User: The target is the flagellar protein FliJ from Treponema: MKKFVFRLEDVMKYREFLQSQAEIELGKAMAVEHEIQAKLDEIAAQSIAVKTQMRGSTDFNEINTAHNFNILLDQQKEYLLKQMAEAKIVSEQKRKVLQESMQKTEALHKLRERQLSEYHDAENKEEENAADDITTSHFHRN
The starting design is a 65-residue minibinder: SMVLNPTDQQFLEMLKKANRERLEAMREVVAQDVREVEAKGGQADPVDERMAKVGLASLDELLAQ

Predicted structure:
């Protein structure tokens, strides 16, 4: 009985390799998004802390210093939001590449499963034919 | 001769285990990948483009041996 051989095994391994690389690339892009979000979260915390500390203050120098600091925080926030928009464009592109690689890998896995099923059907038919030939040959010889 | 990074070396090592018939079949698939990347033009992902083109060049080199 011949062993099952998937003639596109090397192509399937190539597709699996490309999918693995696409997963790594998406992971890198998502890490950049996470880093930018952490910076935005820190700015939000600083803004809240300054507003809370200055509640009820009557010192003009303290109020002006806090106001100027909030202006700088707003400027940094606007810059980071632009960086986040760019990072999301990159991660979306990497996600599309991964989706395409997954579809190509899945197509080969489905083809392999189909060929394996056809191999098993052919193997069962050969075993049935061999059993019938042995029975028939035995009766004819005798 | 191409400069191969560690990812390219991993792909090259996988190819070295395949016989010529399998390499020719793989080349057809990789050549189609290069055509798809070239059809995207400036919209192609740079990593995707590099991997397809390095893959084709590696297969051509092995098949020339």
């Amino acid at each position: 009985m011949k062993k099952f051989v998937f003639r596109l095994e090397d192509v399937m391994k190539y597709r699996e390799f490309l999918q693995s690389q696409a997963e790594i690339e998406l992971g890198k892009a998502m890490a950049v998004e996470h880093e930018i979000q952490a910076k935005l979260d820190e700015i939000a915390a600083q803004s809240i802390a300054v507003k809370t500390q200055m509640r009820g203050s009557t010192d003009f120098n303290e109020i002006n210093t806090a106001h100027n600091f909030n202006i700088l925080l707003d400027q940094q926030k606007e810059y980071l939001l632009k960086q986040m928009a760019e990072a999301k464009i990159v991660s979306e592109q990497k996600r599309k590449v991964l989706q395409e690689s997954m579809q190509k890998t899945e197509a080969l896995h489905k083809l392999r499963e189909r060929q394996l099923s056809e191999y098993h059907d052919a193997e069962n038919k050969e075993e049935e034919n061999a059993a019938d030939d042995i029975t028939t040959s035995h009766f004819h010889r005798n | 001769s191409m400069v191969l990074n560690p990812t390219d070396q991993q792909f090259l090592e996988m190819l070295k285990k395949a016989n010529r018939e399998r390499l020719e079949a793989m080349r057809e698939v990789v050549a189609q990948d290069v055509r798809e990347v070239e059809a995207k033009g400036g919209q192609a992902d740079p990593v995707d483009e590099r991997m397809a083109k390095v893959g084709l060049a590696s297969l051509d080199e092995l098949l020339a041996q």
How does it sit?

Advisor: Its three helices meet a helical surface. Binder F11, V30 and M51 cover a patch formed by target Y14, F17 and L18, while binder D33, E36, K40 and D45 form salt bridges. All structures and binding effects here are computed, not measured.

User: What does the binder mutation L15F do?

Advisor: L15, in helix 1, has no steady target contact. The mutation brings a large predicted gain, and this design becomes the parent. F15 only grazes target Y14, so the ring may also help by supporting the binder's own packing.

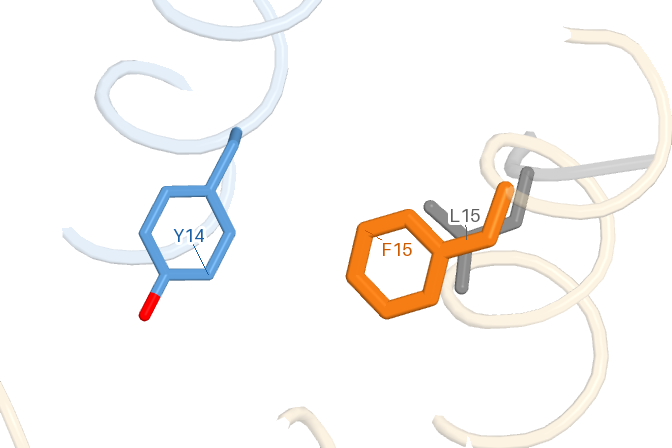
L15F beside target Y14, with the old side chain gray, the new one orange and the target blue. In every panel, a dashed line is a polar contact in that particular model; the text counts only contacts that most of the models share.

User: And E21A, in helix 2?

Advisor: E21 lightly touches target R7 in the parent. The design scores about level, so the parent stays. Alanine loses that contact, which apparently contributes little.

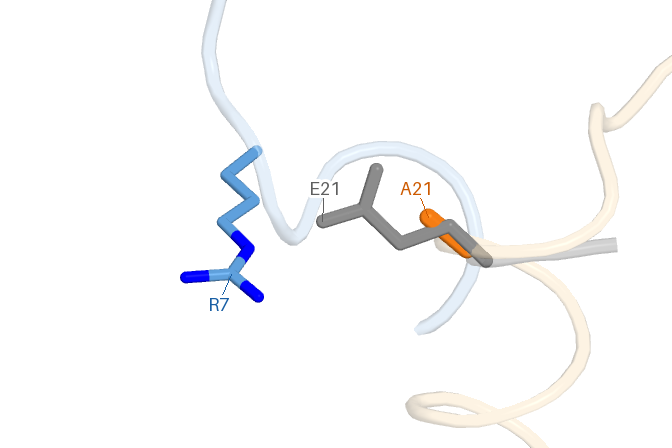
E21A with target R7.

User: What about M14D?

Advisor: M14, in helix 1, rests against target K13 and Y14. The variant is a far poorer predicted binder and cannot be placed reliably. A short, charged side chain probably cannot replace methionine's nonpolar packing.

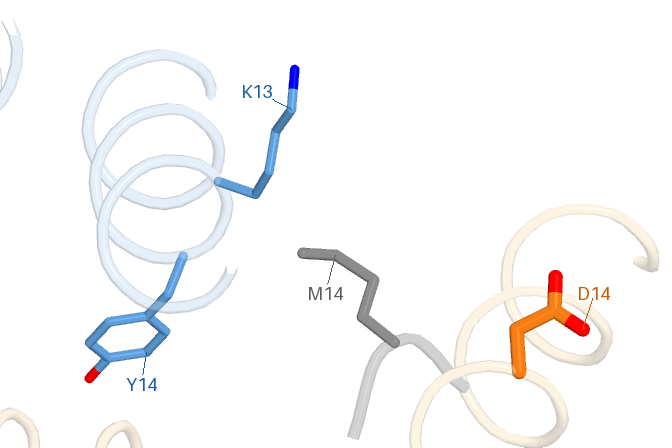
M14D on the parent's pose, with target K13 and Y14.

User: How does D33W fare?

Advisor: D33, in helix 2, hydrogen-bonds to target Y14 and forms salt bridges with target R15 and K104. The modelled interaction gets much weaker, leaving no dependable pose. Tryptophan likely gives up those polar bonds without fitting well enough to compensate.

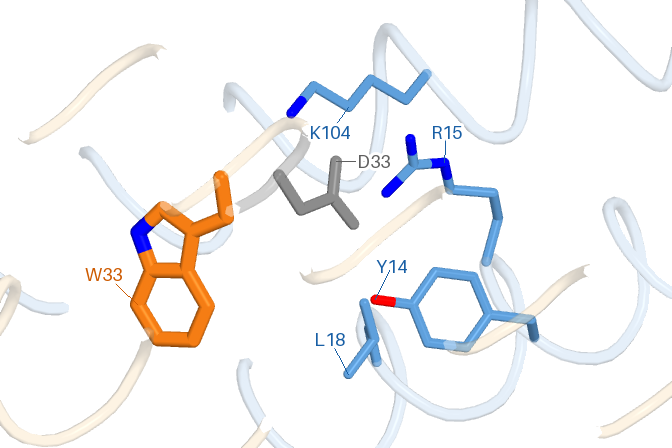
D33W on the parent's pose, with target Y14, R15 and K104.

User: What happens with M26Y?

Advisor: M26, also in helix 2, lies against target D10, V11 and Y14. This design scores far below the parent. Its placement is uncertain, but a rigid ring may not fit where flexible methionine does.

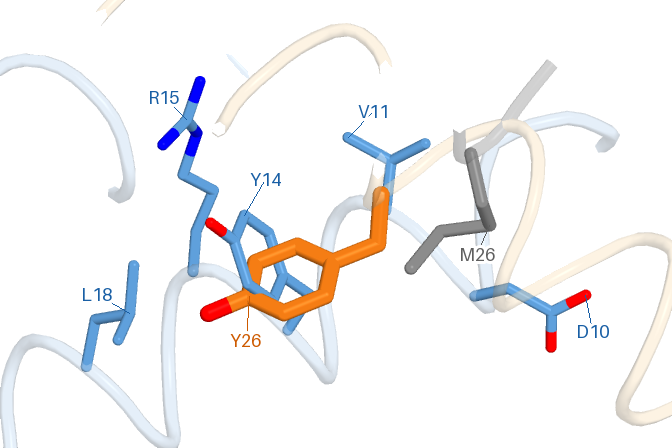
M26Y on the parent's pose, with target D10, V11 and Y14.

User: And D33Q?

Advisor: This again replaces the aspartate bonded to target Y14, R15 and K104. The predicted loss is large, with no settled pose. Glutamine can hydrogen-bond, but seemingly offers nothing to offset the missing charge.

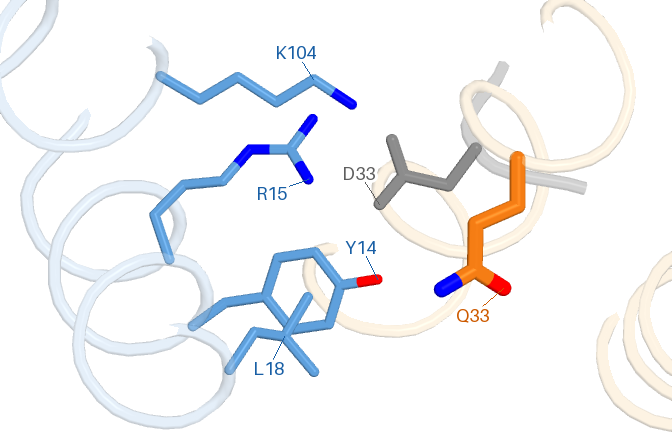
D33Q on the parent's pose, with target Y14, R15 and K104.

User: What do K40E and V54T do together?

Advisor: K40, in helix 2, pairs with target E100, while V54, in helix 3, has no steady target contact. The pair underperforms badly in silico. E40 puts a negative charge near target E100, binder M14 loses target K13, and binder D48 is no longer near E100. Turning attraction into repulsion is a plausible cause, though V54T may contribute.

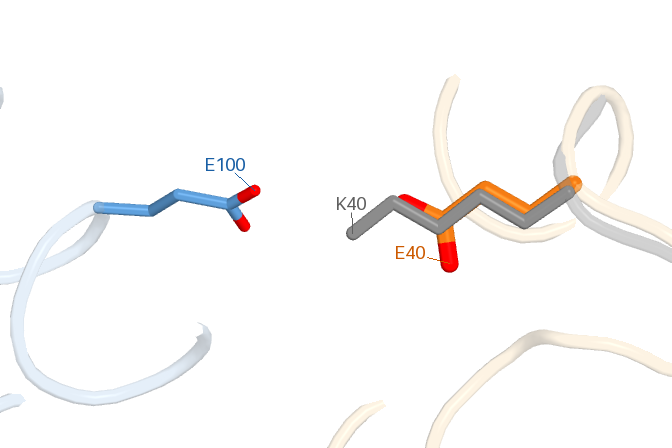
K40E with target E100.

User: What about A18R?

Advisor: A18, in the loop after helix 1, brushes target D10. The design is a much poorer predicted binder, without a reliable pose. Although its charge complements D10, arginine may be too long or too polar for this spot.

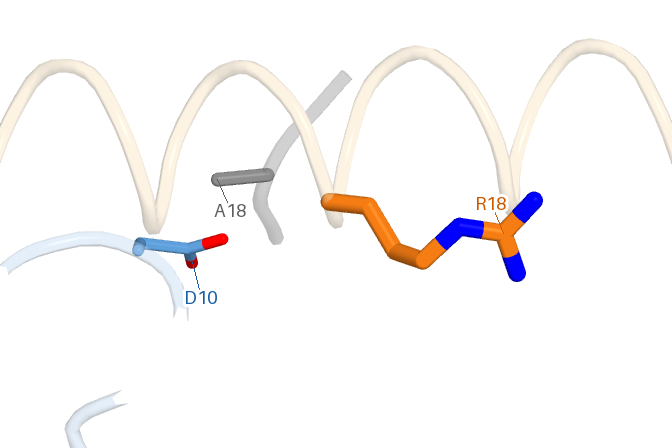
A18R on the parent's pose, with target D10.

User: How does V29T compare?

Advisor: V29, in helix 2, contacts target V11 and Y14. The modelled interaction is essentially unchanged, and the parent stays. T29 keeps only V11, and binder M14 loses target K13. Threonine's valine-like shape probably explains the tolerance.

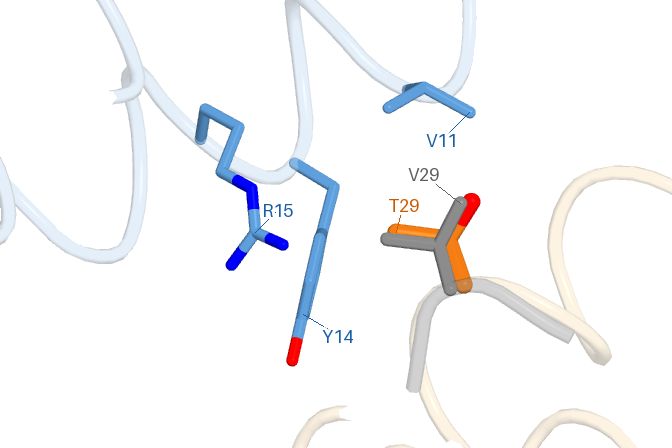
V29T with target V11, Y14 and R15.

User: And next door, V30T?

Advisor: V30 sits against target Y14. Here the swap scores far below the parent, and no pose is trustworthy. Burying a hydroxyl against the ring may be costly.

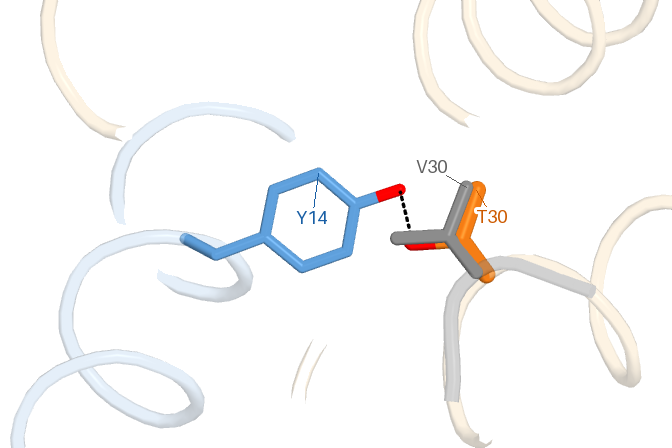
V30T with target Y14.

User: What does M51V do?

Advisor: M51, in helix 3, spans target F17, L18 and Q21. The result is a large predicted loss. Valine keeps F17 and L18 but misses Q21; binder D45 also stops packing against target K94, and binder D48 leaves target E100. The shorter, branched side chain probably lacks the necessary reach.

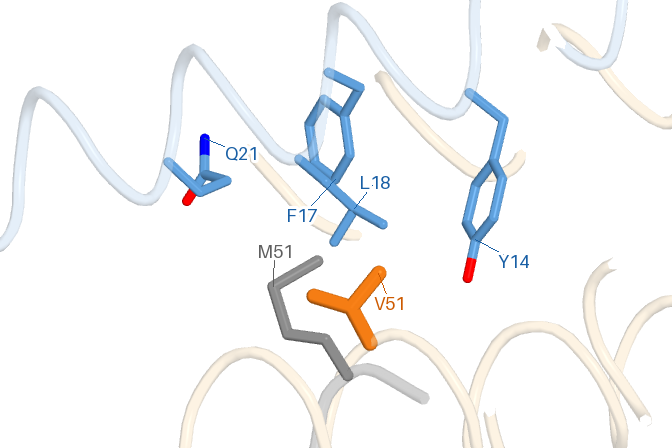
M51V with target F17, L18 and Q21.

User: What about V29R?

Advisor: The parent's valine touches target V11 and Y14. With arginine, the modelled interaction gets far weaker and the placement becomes uncertain. Since threonine is tolerated, size or charge is the likely problem.

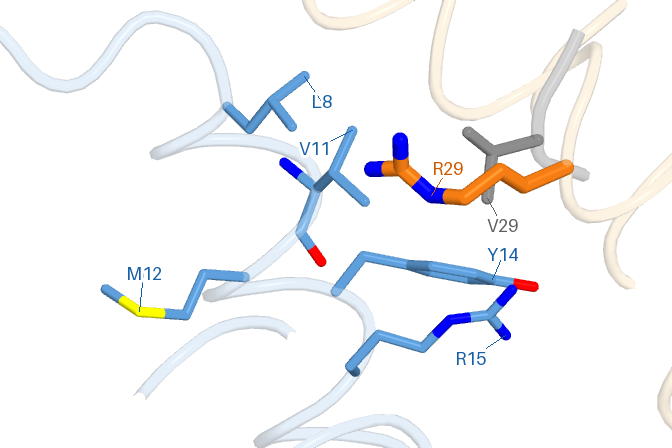
V29R on the parent's pose, with target V11, Y14 and R15.

User: And V30M?

Advisor: This replaces the other valine against target Y14. It underperforms severely in silico, with no convincing pose. Taken with V30T, that suggests the site needs a side chain both compact and nonpolar.

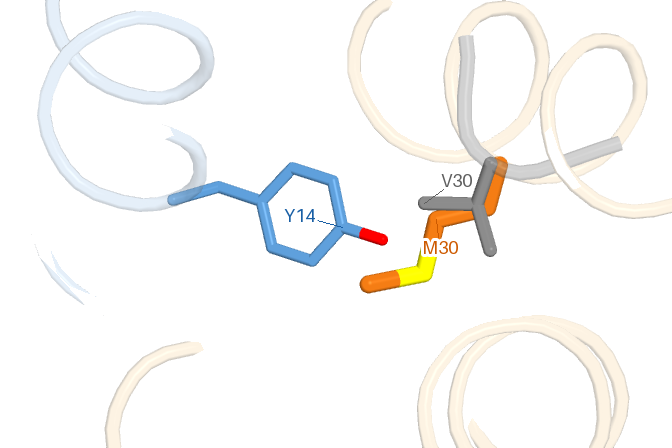
V30M with target Y14.

User: How do E36D and M51W fare together?

Advisor: E36, in helix 2, forms a salt bridge with target K104, and M51 covers target F17, L18 and Q21. The design scores below the parent. W51 retains those partners, while the shorter D36 loses its bridge. That may explain the drop, but tryptophan's bulk cannot be excluded.

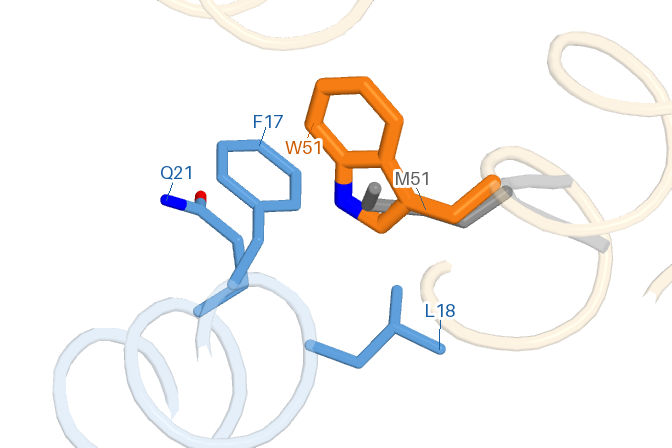
M51W with target F17, L18 and Q21.

User: What happens with A18N?

Advisor: The alanine just reaches target D10. Asparagine brings a large predicted loss and no dependable placement. As with arginine, a polar group may be poorly accommodated here.

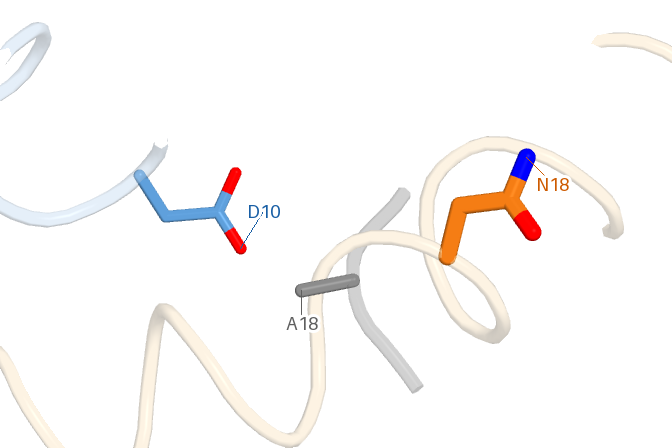
A18N on the parent's pose, with target D10.

User: What about F11M?

Advisor: F11, in helix 1, lies against target Y14 and F17. This design is a better predicted binder and becomes the parent. M11 keeps only F17, and binder V29 also loses target Y14, so the contacts do not explain the gain.

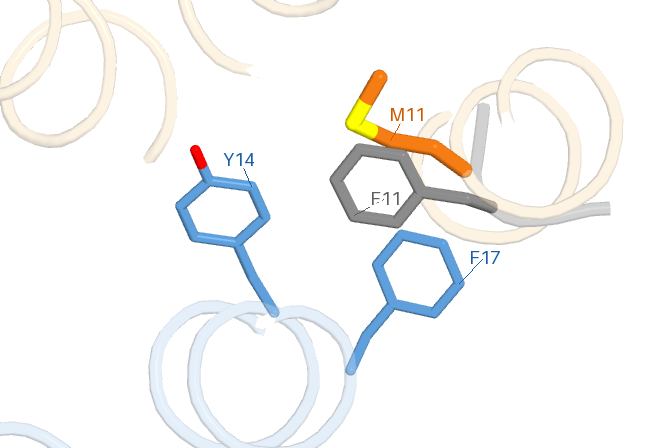
F11M with target Y14 and F17.

User: And A18L with D48E?

Advisor: A18 grazes target D10, while D48, in helix 3, sits near the like-charged target E100. The modelled interaction gets stronger, and both mutations carry forward. Binder L18 nestles against D10, and E48 reaches target V97 while remaining near E100. Binder T7 gains a hydrogen bond to target Q21 and binder M26 gains target Y14, while binder E21 loses its bridge to target R7 and binder M51 loses target L18. Added packing probably helps, but neither mutation can be credited alone.

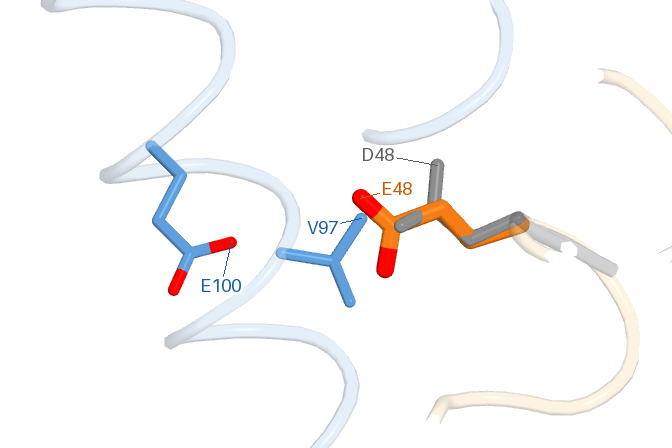
D48E with target V97 and E100.

User: What do F15N and E36V do?

Advisor: In this parent, F15 rests against target Y14 and E36 pairs with target K104. The design scores far below it and has no reliable pose. Losing the aromatic contact, the salt bridge or both could be responsible.

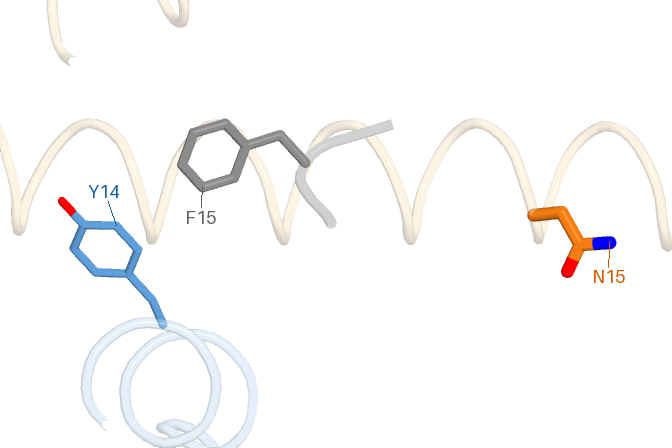
F15N on the parent's pose, with target Y14.

User: How about R22K with D33Y?

Advisor: R22, in helix 2, forms a salt bridge with target D10, and D33 bonds to target Y14 and R15. Predicted binding is about the same, so the parent stays. K22 keeps the bridge, Y33 meets target L18, and binder M26 and M51 gain target V11 and L18, respectively. New packing may offset the lost polar bonds, although the different parent and R22K complicate comparison with D33W and D33Q.

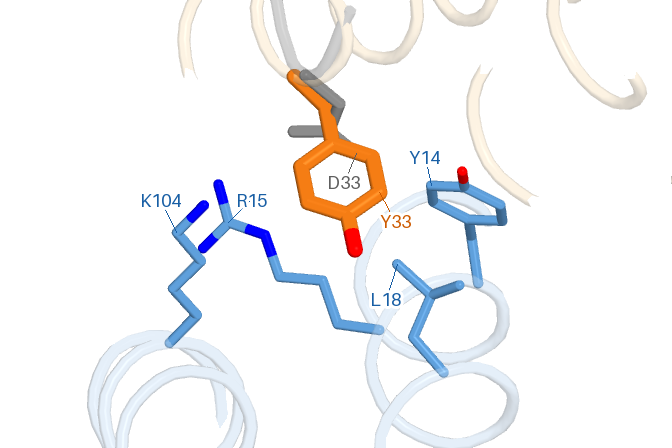
D33Y with target Y14, R15 and L18.

User: Which design ranks highest, and what does this target want?

Advisor: The design carrying F11M, L15F, A18L and D48E ranks highest, scoring far above the start with a confidently predicted interface. Its sequence is: SMVLNPTDQQMLEMFKKLNRERLEAMREVVAQDVREVEAKGGQADPVEERMAKVGLASLDELLAQ

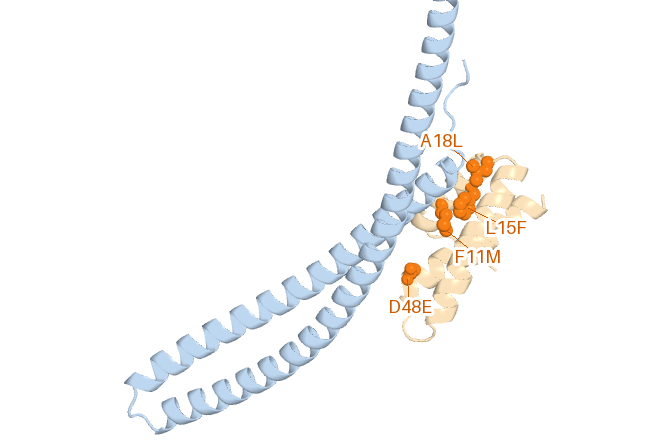
The whole final complex, with the target pale blue, the binder pale orange and side chains that differ from the start as orange spheres.

The predictions favor close nonpolar packing around target Y14 and F17. On the binder, that means an aromatic ring at 15, flexible methionines at 11, 14, 26 and 51, and a compact valine at 30. Position 29 accepts valine or threonine, and leucine at 18 with glutamate at 48 is favored as a pair.

Around that patch, they favor complementary charges: binder R22 with target D10, binder D33 with target R15, binder E36 with target K104 and binder K40 with target E100. Lysine at 22 with tyrosine at 33 is a comparable alternative.

They disfavor charge at binder positions 14 and 29, arginine or asparagine at 18, tyrosine at 26, a polar or longer residue at 30, tryptophan or glutamine at 33, and a short side chain at 51. Designs that disrupt the bridges at 36 or 40 also score lower, though each carries a second mutation.